# Designing a minibinder against YbgC

A protein surface that mixes exposed backbone, nonpolar patches and charged groups poses a chemical problem: a binder must cover the oily parts while compensating the polar ones for the water they lose. Here that surface belongs to the acyl-CoA thioesterase YbgC of Haemophilus influenzae, and the binder has 89 residues. All structures and changes in binding are computed predictions, unconfirmed by measurement.

Target: MLDNGFSFPVRVYYEDTDAGGVVYHARYLHFFERARTEYLRTLNFTQQTLLEEQQLAFVVKTLAIDYCVAAKLDDLLMVETEVSEVKGATILFEQRLMRNTLMLSKATVKVACVDLGKMKPVAFPKEVKAAFHHLK

Starting binder: GVTVRIISQKVKNGFSYLLLEIKKGDRTFYVLMSFFEPNVTVELSEDGVLTVYDKDGNELIRIDIPTEEDDPVAVRKSIMDQFEEWLSQ

This is the structural model for those sequences.
Amino acid sequence: MLDNGFSFPVRVYYEDTDAGGVVYHARYLHFFERARTEYLRTLNFTQQTLLEEQQLAFVVKTLAIDYCVAAKLDDLLMVETEVSEVKGATILFEQRLMRNTLMLSKATVKVACVDLGKMKPVAFPKEVKAAFHHLK
Amino acid sequence: GVTVRIISQKVKNGFSYLLLEIKKGDRTFYVLMSFFEPNVTVELSEDGVLTVYDKDGNELIRIDIPTEEDDPVAVRKSIMDQFEEWLSQ
Repeated sequence: MLDNGFSFPVRVYYEDTDAGGVVYHARYLHFFERARTEYLRTLNFTQQTLLEEQQLAFVVKTLAIDYCVAAKLDDLLMVETEVSEVKGATILFEQRLMRNTLMLSKATVKVACVDLGKMKPVAFPKEVKAAFHHLK
Repeated sequence: GVTVRIISQKVKNGFSYLLLEIKKGDRTFYVLMSFFEPNVTVELSEDGVLTVYDKDGNELIRIDIPTEEDDPVAVRKSIMDQFEEWLSQ
């Protein structure tokens, strides 16, 4: 089991789906982003606080998504999130969208810490990096 | 074969986000690339050349999509490798 991961439930609603009840591919990005946001919250970091106090934002630098099985209206899914790499200015997330044991989608997401005043990458705060110490 | 198309282009907090769809049959893959430019112009030619320009019309990046490649995972890797190479400069 994921000793250093995070699981977050998502219910698929009408707003997530097309007329046929199939989730729009762009909505998967929102499911994964929401899970990352909540992961940070469990570590006592909020994006609002980082913005207001430090003028920092976490920005997706690159993202790759595989779609394996379509998600549909009323599915109850789990987004499983783990950190596979932490560097000075980037964190690499590995995420999976699960229905029970079936993987519907997976994503590899590289996130940069950015100083919004300068619009440049900067190092993550040391306490953020420390929170992700459970690297393999 | 493998198709690549631009799904969305959005601006948030001074960054431009470009989402590409890479598809073969029922197999669908996406790549998102972000640029530290608030307004970019994107062109994708029939020959598979993706070019991104800044607000002043200067070329930021040119990605040669391997149009004869039949594996969508390999196409995605090529796009990502070229973007990562550009980022490292």

Each design makes substitutions in the baseline, the best binder so far. The partners a binder residue touches are always target residues.

## Design 1

Problem: Binder loop residue Gly14 grazes target Met119. On the binder's helix, Arg76 touches Ala64 and salt-bridges Asp66, while Leu87 meets Lys61. What do isoleucine in place of Gly14, asparagine in place of Arg76 and tryptophan in place of Leu87 do to affinity?

Solution: Predicted affinity holds steady, so the baseline stays. Ile14 contacts Leu116 and Met119, Trp87 adds Pro121, and Asn76 only grazes Ala64. Binder Arg27 takes over the Asp66 salt bridge, so gains may offset losses.

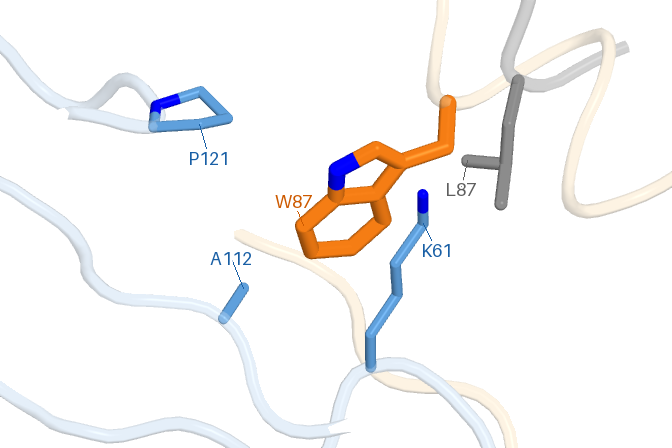
Tryptophan (orange) in place of Leu87 (gray), with target Lys61, Ala112 and Pro121 in blue. Each close-up shows one of several predicted models, with close polar atoms joined by dashes; only those that persist from model to model count as bonds in the text.

## Design 2

Problem: Val31, on the binder's third strand, brushes target Leu63. Which binds more tightly, the baseline or a design with isoleucine in place of Val31?

Solution: Probably the baseline, by prediction, and it stays. The variant has no reliable modelled placement, so contacts offer no explanation.

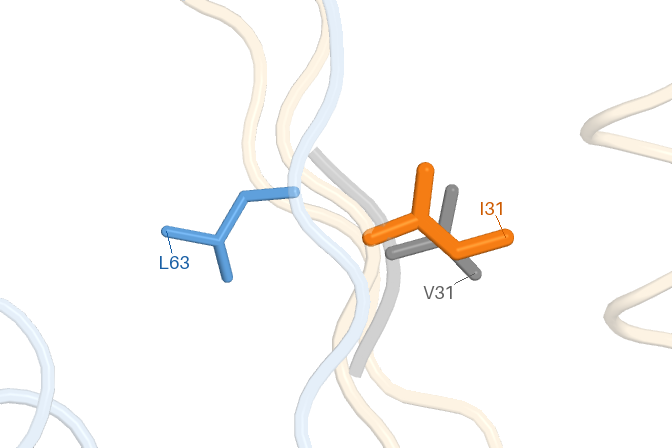
Isoleucine in place of Val31, with target Leu63.

## Design 3

Problem: Binder loop residue Phe36 rests against target Val114 and Pro121. Does serine in place of Phe36 outperform the baseline?

Solution: No, predicted binding is alike, and phenylalanine stays. Ser36 touches Met119 instead, and binder Tyr30 loses its hydrogen bond to His25. The ring at 36 appears dispensable.

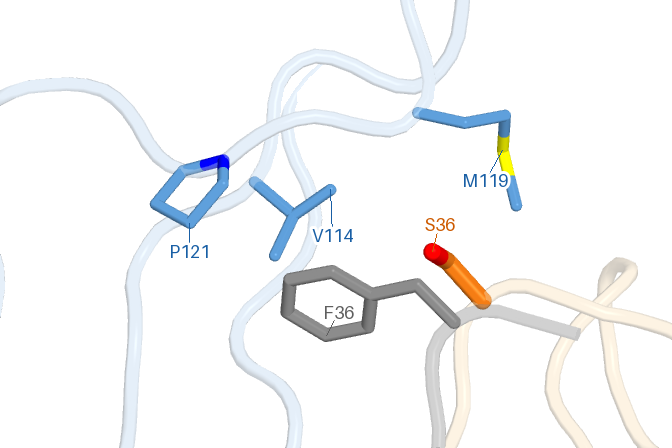
Serine in place of Phe36, with target Val114, Met119 and Pro121.

## Design 4

Problem: Binder strand residues Tyr17 and Phe29 touch target Val59 and Asp66 respectively, and helix residue Glu84 salt-bridges Lys110. Is it beneficial to put leucine in place of Tyr17, valine in place of Phe29 and tryptophan in place of Glu84?

Solution: No, the set is predicted to be detrimental and is dropped. No dependable complex emerges. Losing the salt bridge may matter, but no single substitution can be blamed.

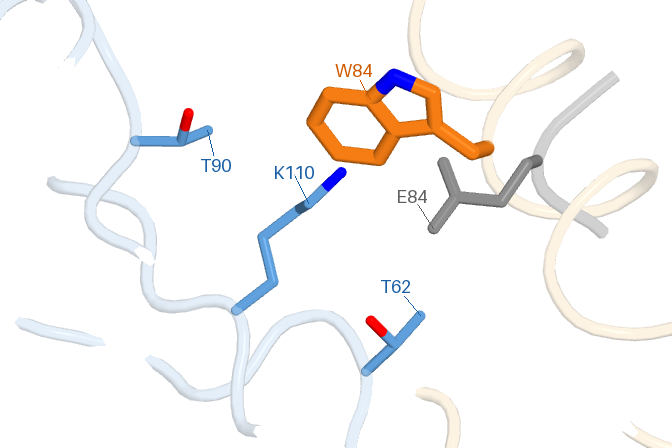
Tryptophan in place of Glu84, with target Thr62, Thr90 and Lys110.

## Design 5

Problem: Phe15, on the binder's second strand, covers target Val59, Val114, Leu116 and Met119. Binder Arg76 pairs with Asp66, and Leu87 meets Lys61. Do lysine in place of Phe15, aspartate in place of Arg76 and histidine in place of Leu87 help or harm?

Solution: They harm predicted binding and are discarded. The binder's placement is uncertain. Putting charge on a nonpolar patch and an acid near target Asp66 are plausible causes, neither tested alone.

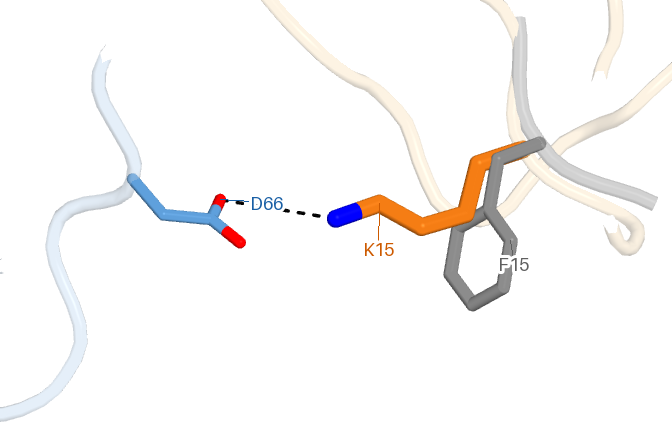
Lysine in place of Phe15, with the old binder laid onto the new pose and target Asp66 drawn.

## Design 6

Problem: Thr28, on the binder's third strand, touches target His25 and Tyr67 and shares a backbone hydrogen bond with the latter. Does tryptophan in place of Thr28 undermine the baseline?

Solution: No, it keeps pace in the prediction, but is not adopted. Trp28 retains only His25, while binder Ser34 gains a backbone hydrogen bond to Lys61, perhaps compensating.

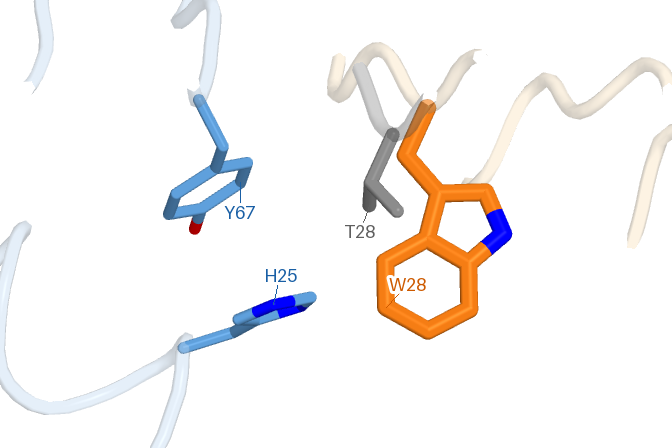
Tryptophan in place of Thr28, with target His25 and Tyr67.

## Design 7

Problem: Phe29, on the binder's third strand, lies against target Asp66. What does lysine in place of Phe29 do to affinity?

Solution: It greatly raises predicted affinity and enters the baseline. Lys29 keeps the contact and adds a salt bridge to Asp66, although binder Thr28 stops packing against Tyr67. An amine likely suits this carboxylate better than a nonpolar ring does.

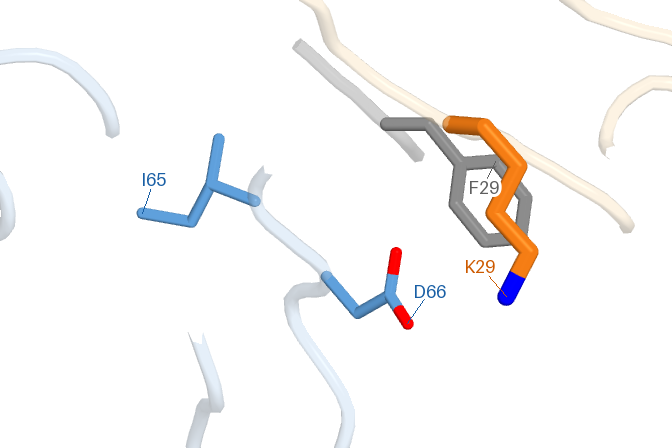
Lysine in place of Phe29, with target Ile65 and Asp66.

## Design 8

Problem: Binder Phe36 now touches target Val114, Met119, Lys120 and Pro121. On the binder's helix, Phe83 meets Thr62 and Glu84 salt-bridges Lys110. Compare the baseline with tryptophan in place of Phe36, leucine in place of Phe83 and glutamine in place of Glu84: which binds more tightly?

Solution: The baseline does, by prediction, and remains. Trp36 touches Lys61, Val114 and Pro121, Leu83 keeps Thr62, and Gln84 hydrogen-bonds to Lys110. Binder Phe15 loses Val114, and Met80 loses Ala64. Lost charge pairing or disturbed packing could be responsible.

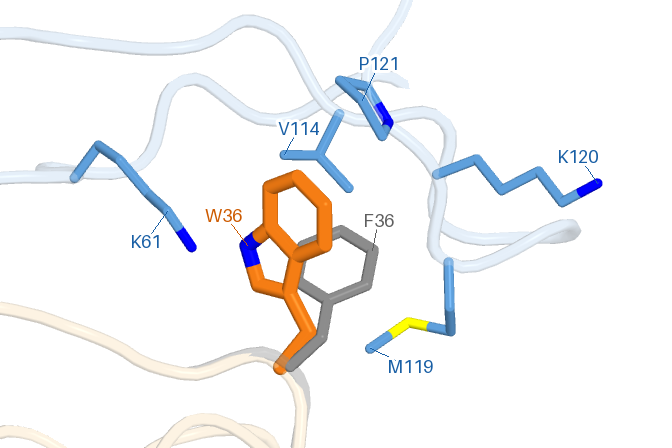
Tryptophan in place of Phe36, with target Lys61, Val114, Met119, Lys120 and Pro121.

## Design 9

Problem: Binder Phe36 still covers the target patch around Val114 and Pro121. Does tyrosine in place of Phe36 outperform the baseline?

Solution: No, they are predicted to perform alike, so phenylalanine remains. Tyr36 trades Met119 for Lys61, and binder Ser34 gains a hydrogen bond to that lysine. The patch seems indifferent to the added hydroxyl.

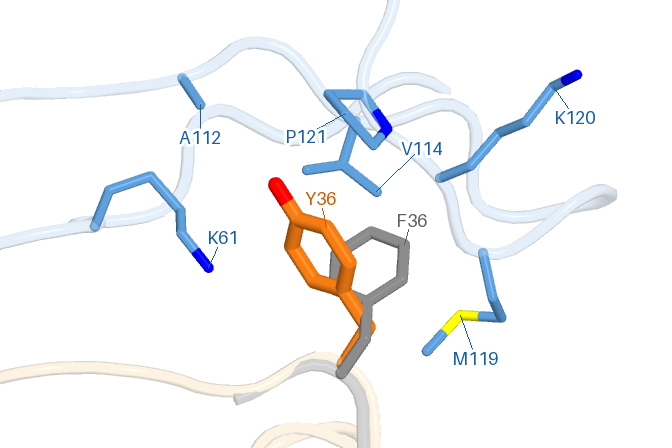
Tyrosine in place of Phe36, with target Lys61, Val114, Met119, Lys120 and Pro121.

## Design 10

Problem: Lys10, on the binder's first strand, has no lasting target contact. Can tyrosine in place of Lys10 be regarded as beneficial?

Solution: Yes, it improves predicted binding and is carried forward. Tyr10 makes no lasting contact either, so the contacts leave the gain unexplained.

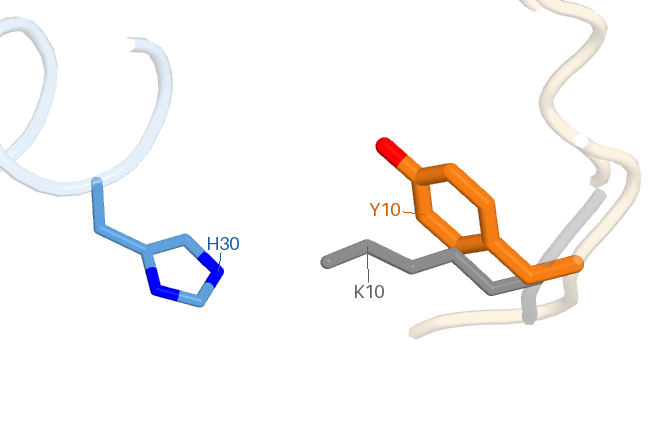
Tyrosine in place of Lys10, with target His30.

## Design 11

Problem: Binder strand residue Tyr30 hydrogen-bonds to target His25 and the Ile65 backbone, and lies against Ile65 and Tyr67. Binder Asp64, on the sixth strand, has no steady partner, while Arg76 engages Ala64, Ile65 and Asp66. Do glycine in place of Tyr30, threonine in place of Asp64 and glutamine in place of Arg76 help or harm?

Solution: They greatly help predicted binding, and all enter the baseline. Gly30 and Gln76 keep only their hydrogen bonds to the Ile65 backbone, and Thr64 has no steady partner. Binder Leu19 gains Ala26 and Leu29, Glu21 hydrogen-bonds to His25, and Ser34 loses a backbone bond to Lys61. Removing the ring may let the target's helix settle closer, though no substitution is isolated.

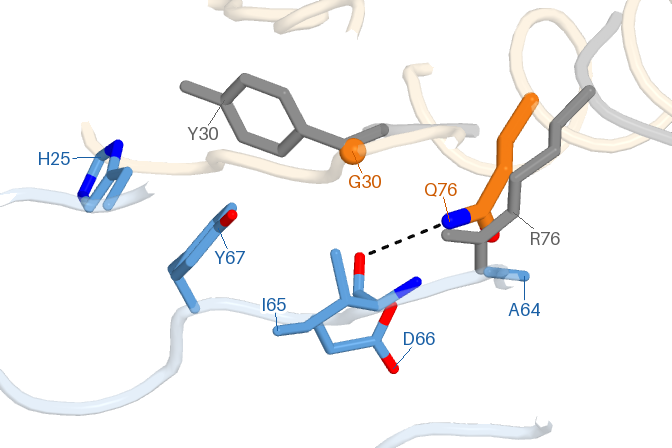
Glycine in place of Tyr30 and glutamine in place of Arg76, with target His25 and Ala64 through Tyr67.

## Design 12

Problem: Binder Tyr10 now grazes target Leu29. Does leucine in place of Tyr10 undermine the baseline?

Solution: No, predicted binding keeps pace, and tyrosine stays. Leu10 has no lasting contact, and binder Phe36 trades Val114 for Met119. Perhaps removing lysine matters more here than adding a ring.

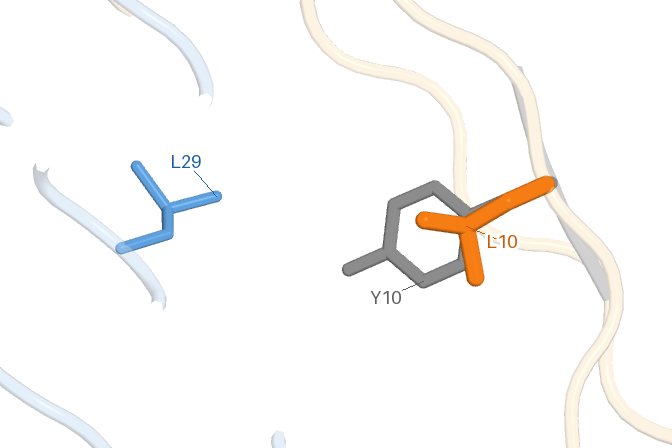
Leucine in place of Tyr10, with target Leu29.

## Design 13

Problem: Binder Thr28 touches target His25 and Tyr67. What does phenylalanine in place of Thr28 do to affinity?

Solution: Nothing meaningful in the prediction, so threonine stays. Phe28 preserves both contacts and the backbone bond to Tyr67. Elsewhere, binder Asn13 takes over Leu116 from Phe15, among other shifts that may cancel out.

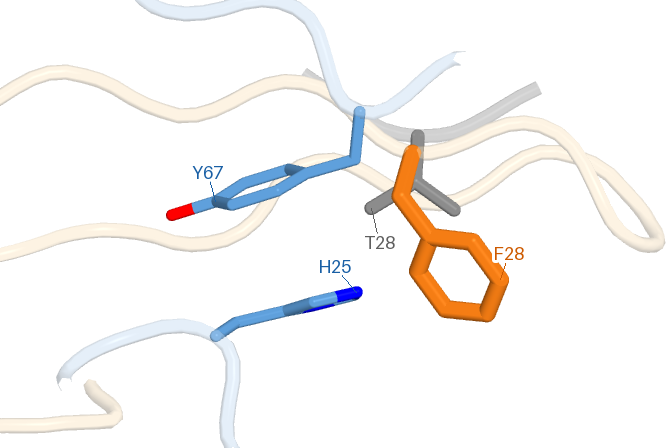
Phenylalanine in place of Thr28, with target His25 and Tyr67.

## Design 14

Problem: Binder Val31 still only brushes target Leu63. Which binds more tightly, the baseline or a design with leucine in place of Val31?

Solution: Neither; the predictions look equivalent, and valine stays. Leu31 reaches Ala64, but binder Met80 loses Thr62 and Ala64, suggesting that packing is merely redistributed.

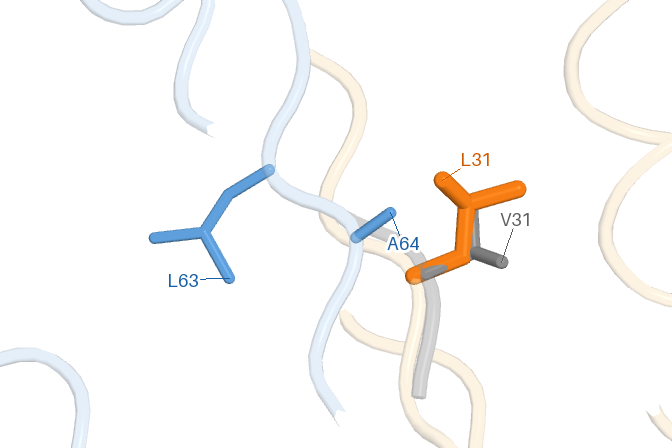
Leucine in place of Val31, with target Leu63 and Ala64.

## Design 15

Problem: Binder Gly30 shares a backbone hydrogen bond with target Ile65. Does isoleucine in place of Gly30 outperform the baseline?

Solution: No, predicted binding is far weaker, so glycine stays. Ile30 keeps the bond and touches Tyr67, but binder Leu19 loses Ala26 and Leu29, and Lys12 loses its salt bridge to Glu33. Bulk here may hold the target's helix away, as tyrosine possibly does too.

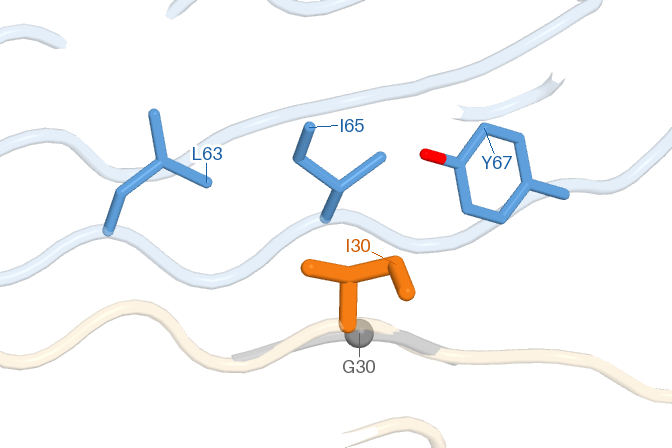
Isoleucine in place of Gly30, with target Leu63, Ile65 and Tyr67.

## Design 16

Problem: Binder Lys29 salt-bridges target Asp66. Can asparagine in place of Lys29 be regarded as beneficial?

Solution: No, it is predicted to be inconsequential, and lysine stays. Asn29 touches and hydrogen-bonds to Asp66, suggesting that a polar donor suffices without a positive charge.

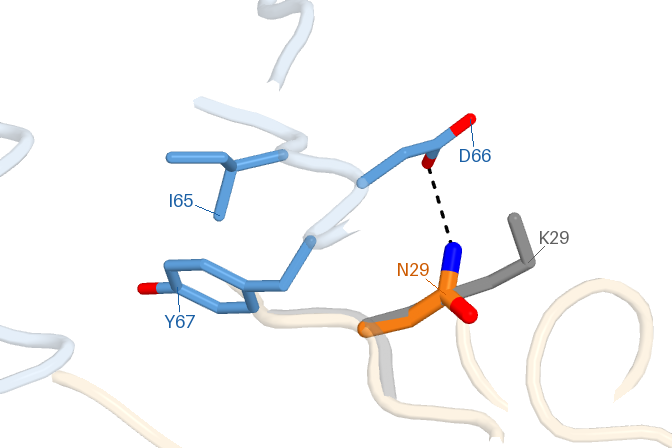
Asparagine in place of Lys29, with target Ile65, Asp66 and Tyr67.

## Design 17

Problem: Ser34, on the binder's third strand, hydrogen-bonds to the backbone of target Val60 and Lys61. Does tyrosine in place of Ser34 help or harm?

Solution: It harms predicted binding and is dropped. Tyr34 lies against Val59, Val60 and Lys61 and keeps the backbone pairing, but serine's side-chain bonds vanish. Binder Phe15, Leu32 and Phe36 also lose some packing. A small hydroxyl probably fits where a ring crowds.

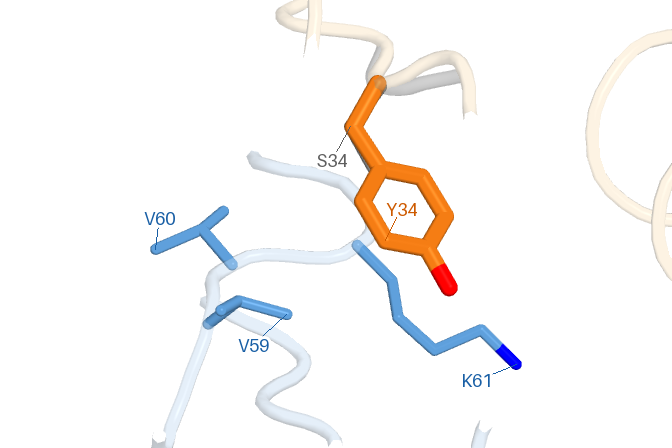
Tyrosine in place of Ser34, with target Val59, Val60 and Lys61.

## Design 18

Problem: Binder loop residue Gly14 grazes target Met119. Does valine in place of Gly14 undermine the baseline?

Solution: Yes, predicted binding suffers severely, and glycine stays. No reliable complex is available to explain why. Isoleucine is tolerated here alongside other substitutions in Design 1, so bulk alone is an inadequate explanation.

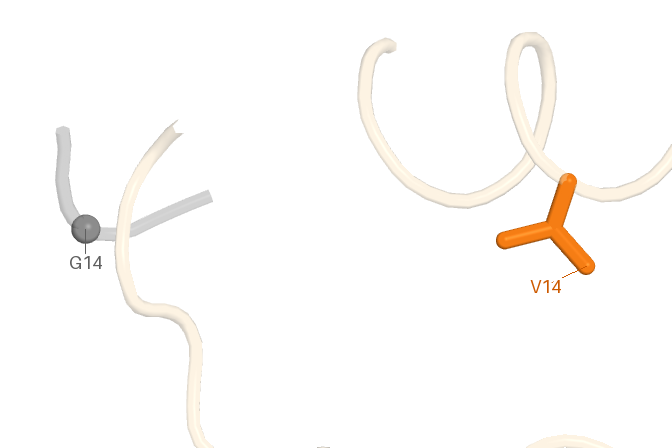
Valine in place of Gly14, with the old binder laid onto the new pose and no target residue drawn.

## What this target wants

The best binder is Design 11, predicted to bind far better than the start. It carries Tyr10, Lys29, Gly30, Thr64 and Gln76.

Final binder: GVTVRIISQYVKNGFSYLLLEIKKGDRTKGVLMSFFEPNVTVELSEDGVLTVYDKDGNELIRITIPTEEDDPVAVQKSIMDQFEEWLSQ

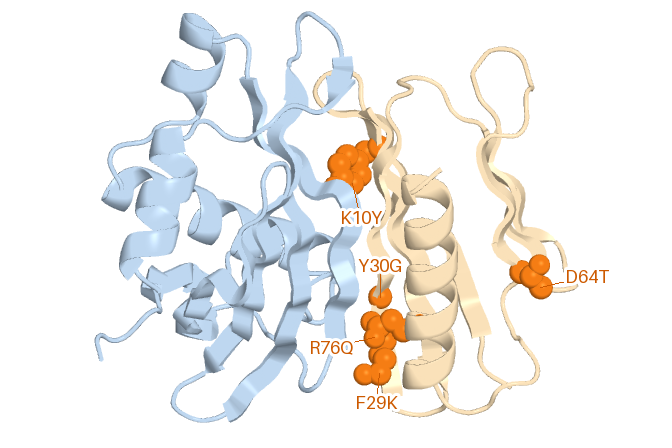
The final complex, with the target pale blue, the binder pale orange and side chains that differ from the start as orange spheres.

The predictions favor a binder strand, positions 28 to 34, that pairs with the target backbone from Lys61 to Tyr67. Along it they prefer a polar donor at 29 facing target Asp66, glycine at 30 and a small hydroxyl at 34. Binder Phe15, Tyr17, Leu19 and Leu32 cover nonpolar surface, while Lys12 and Glu84 pair with target Glu33 and Lys110, though none of these is tested alone.

Binder positions 28 and 36 tolerate varied side chains, and tyrosine or leucine appears preferable to lysine at 10. The predictions disfavor bulk at 30 or 34, phenylalanine at 29, valine at 14 and probably isoleucine at 31, along with the tested combinations that remove Phe15 or Glu84.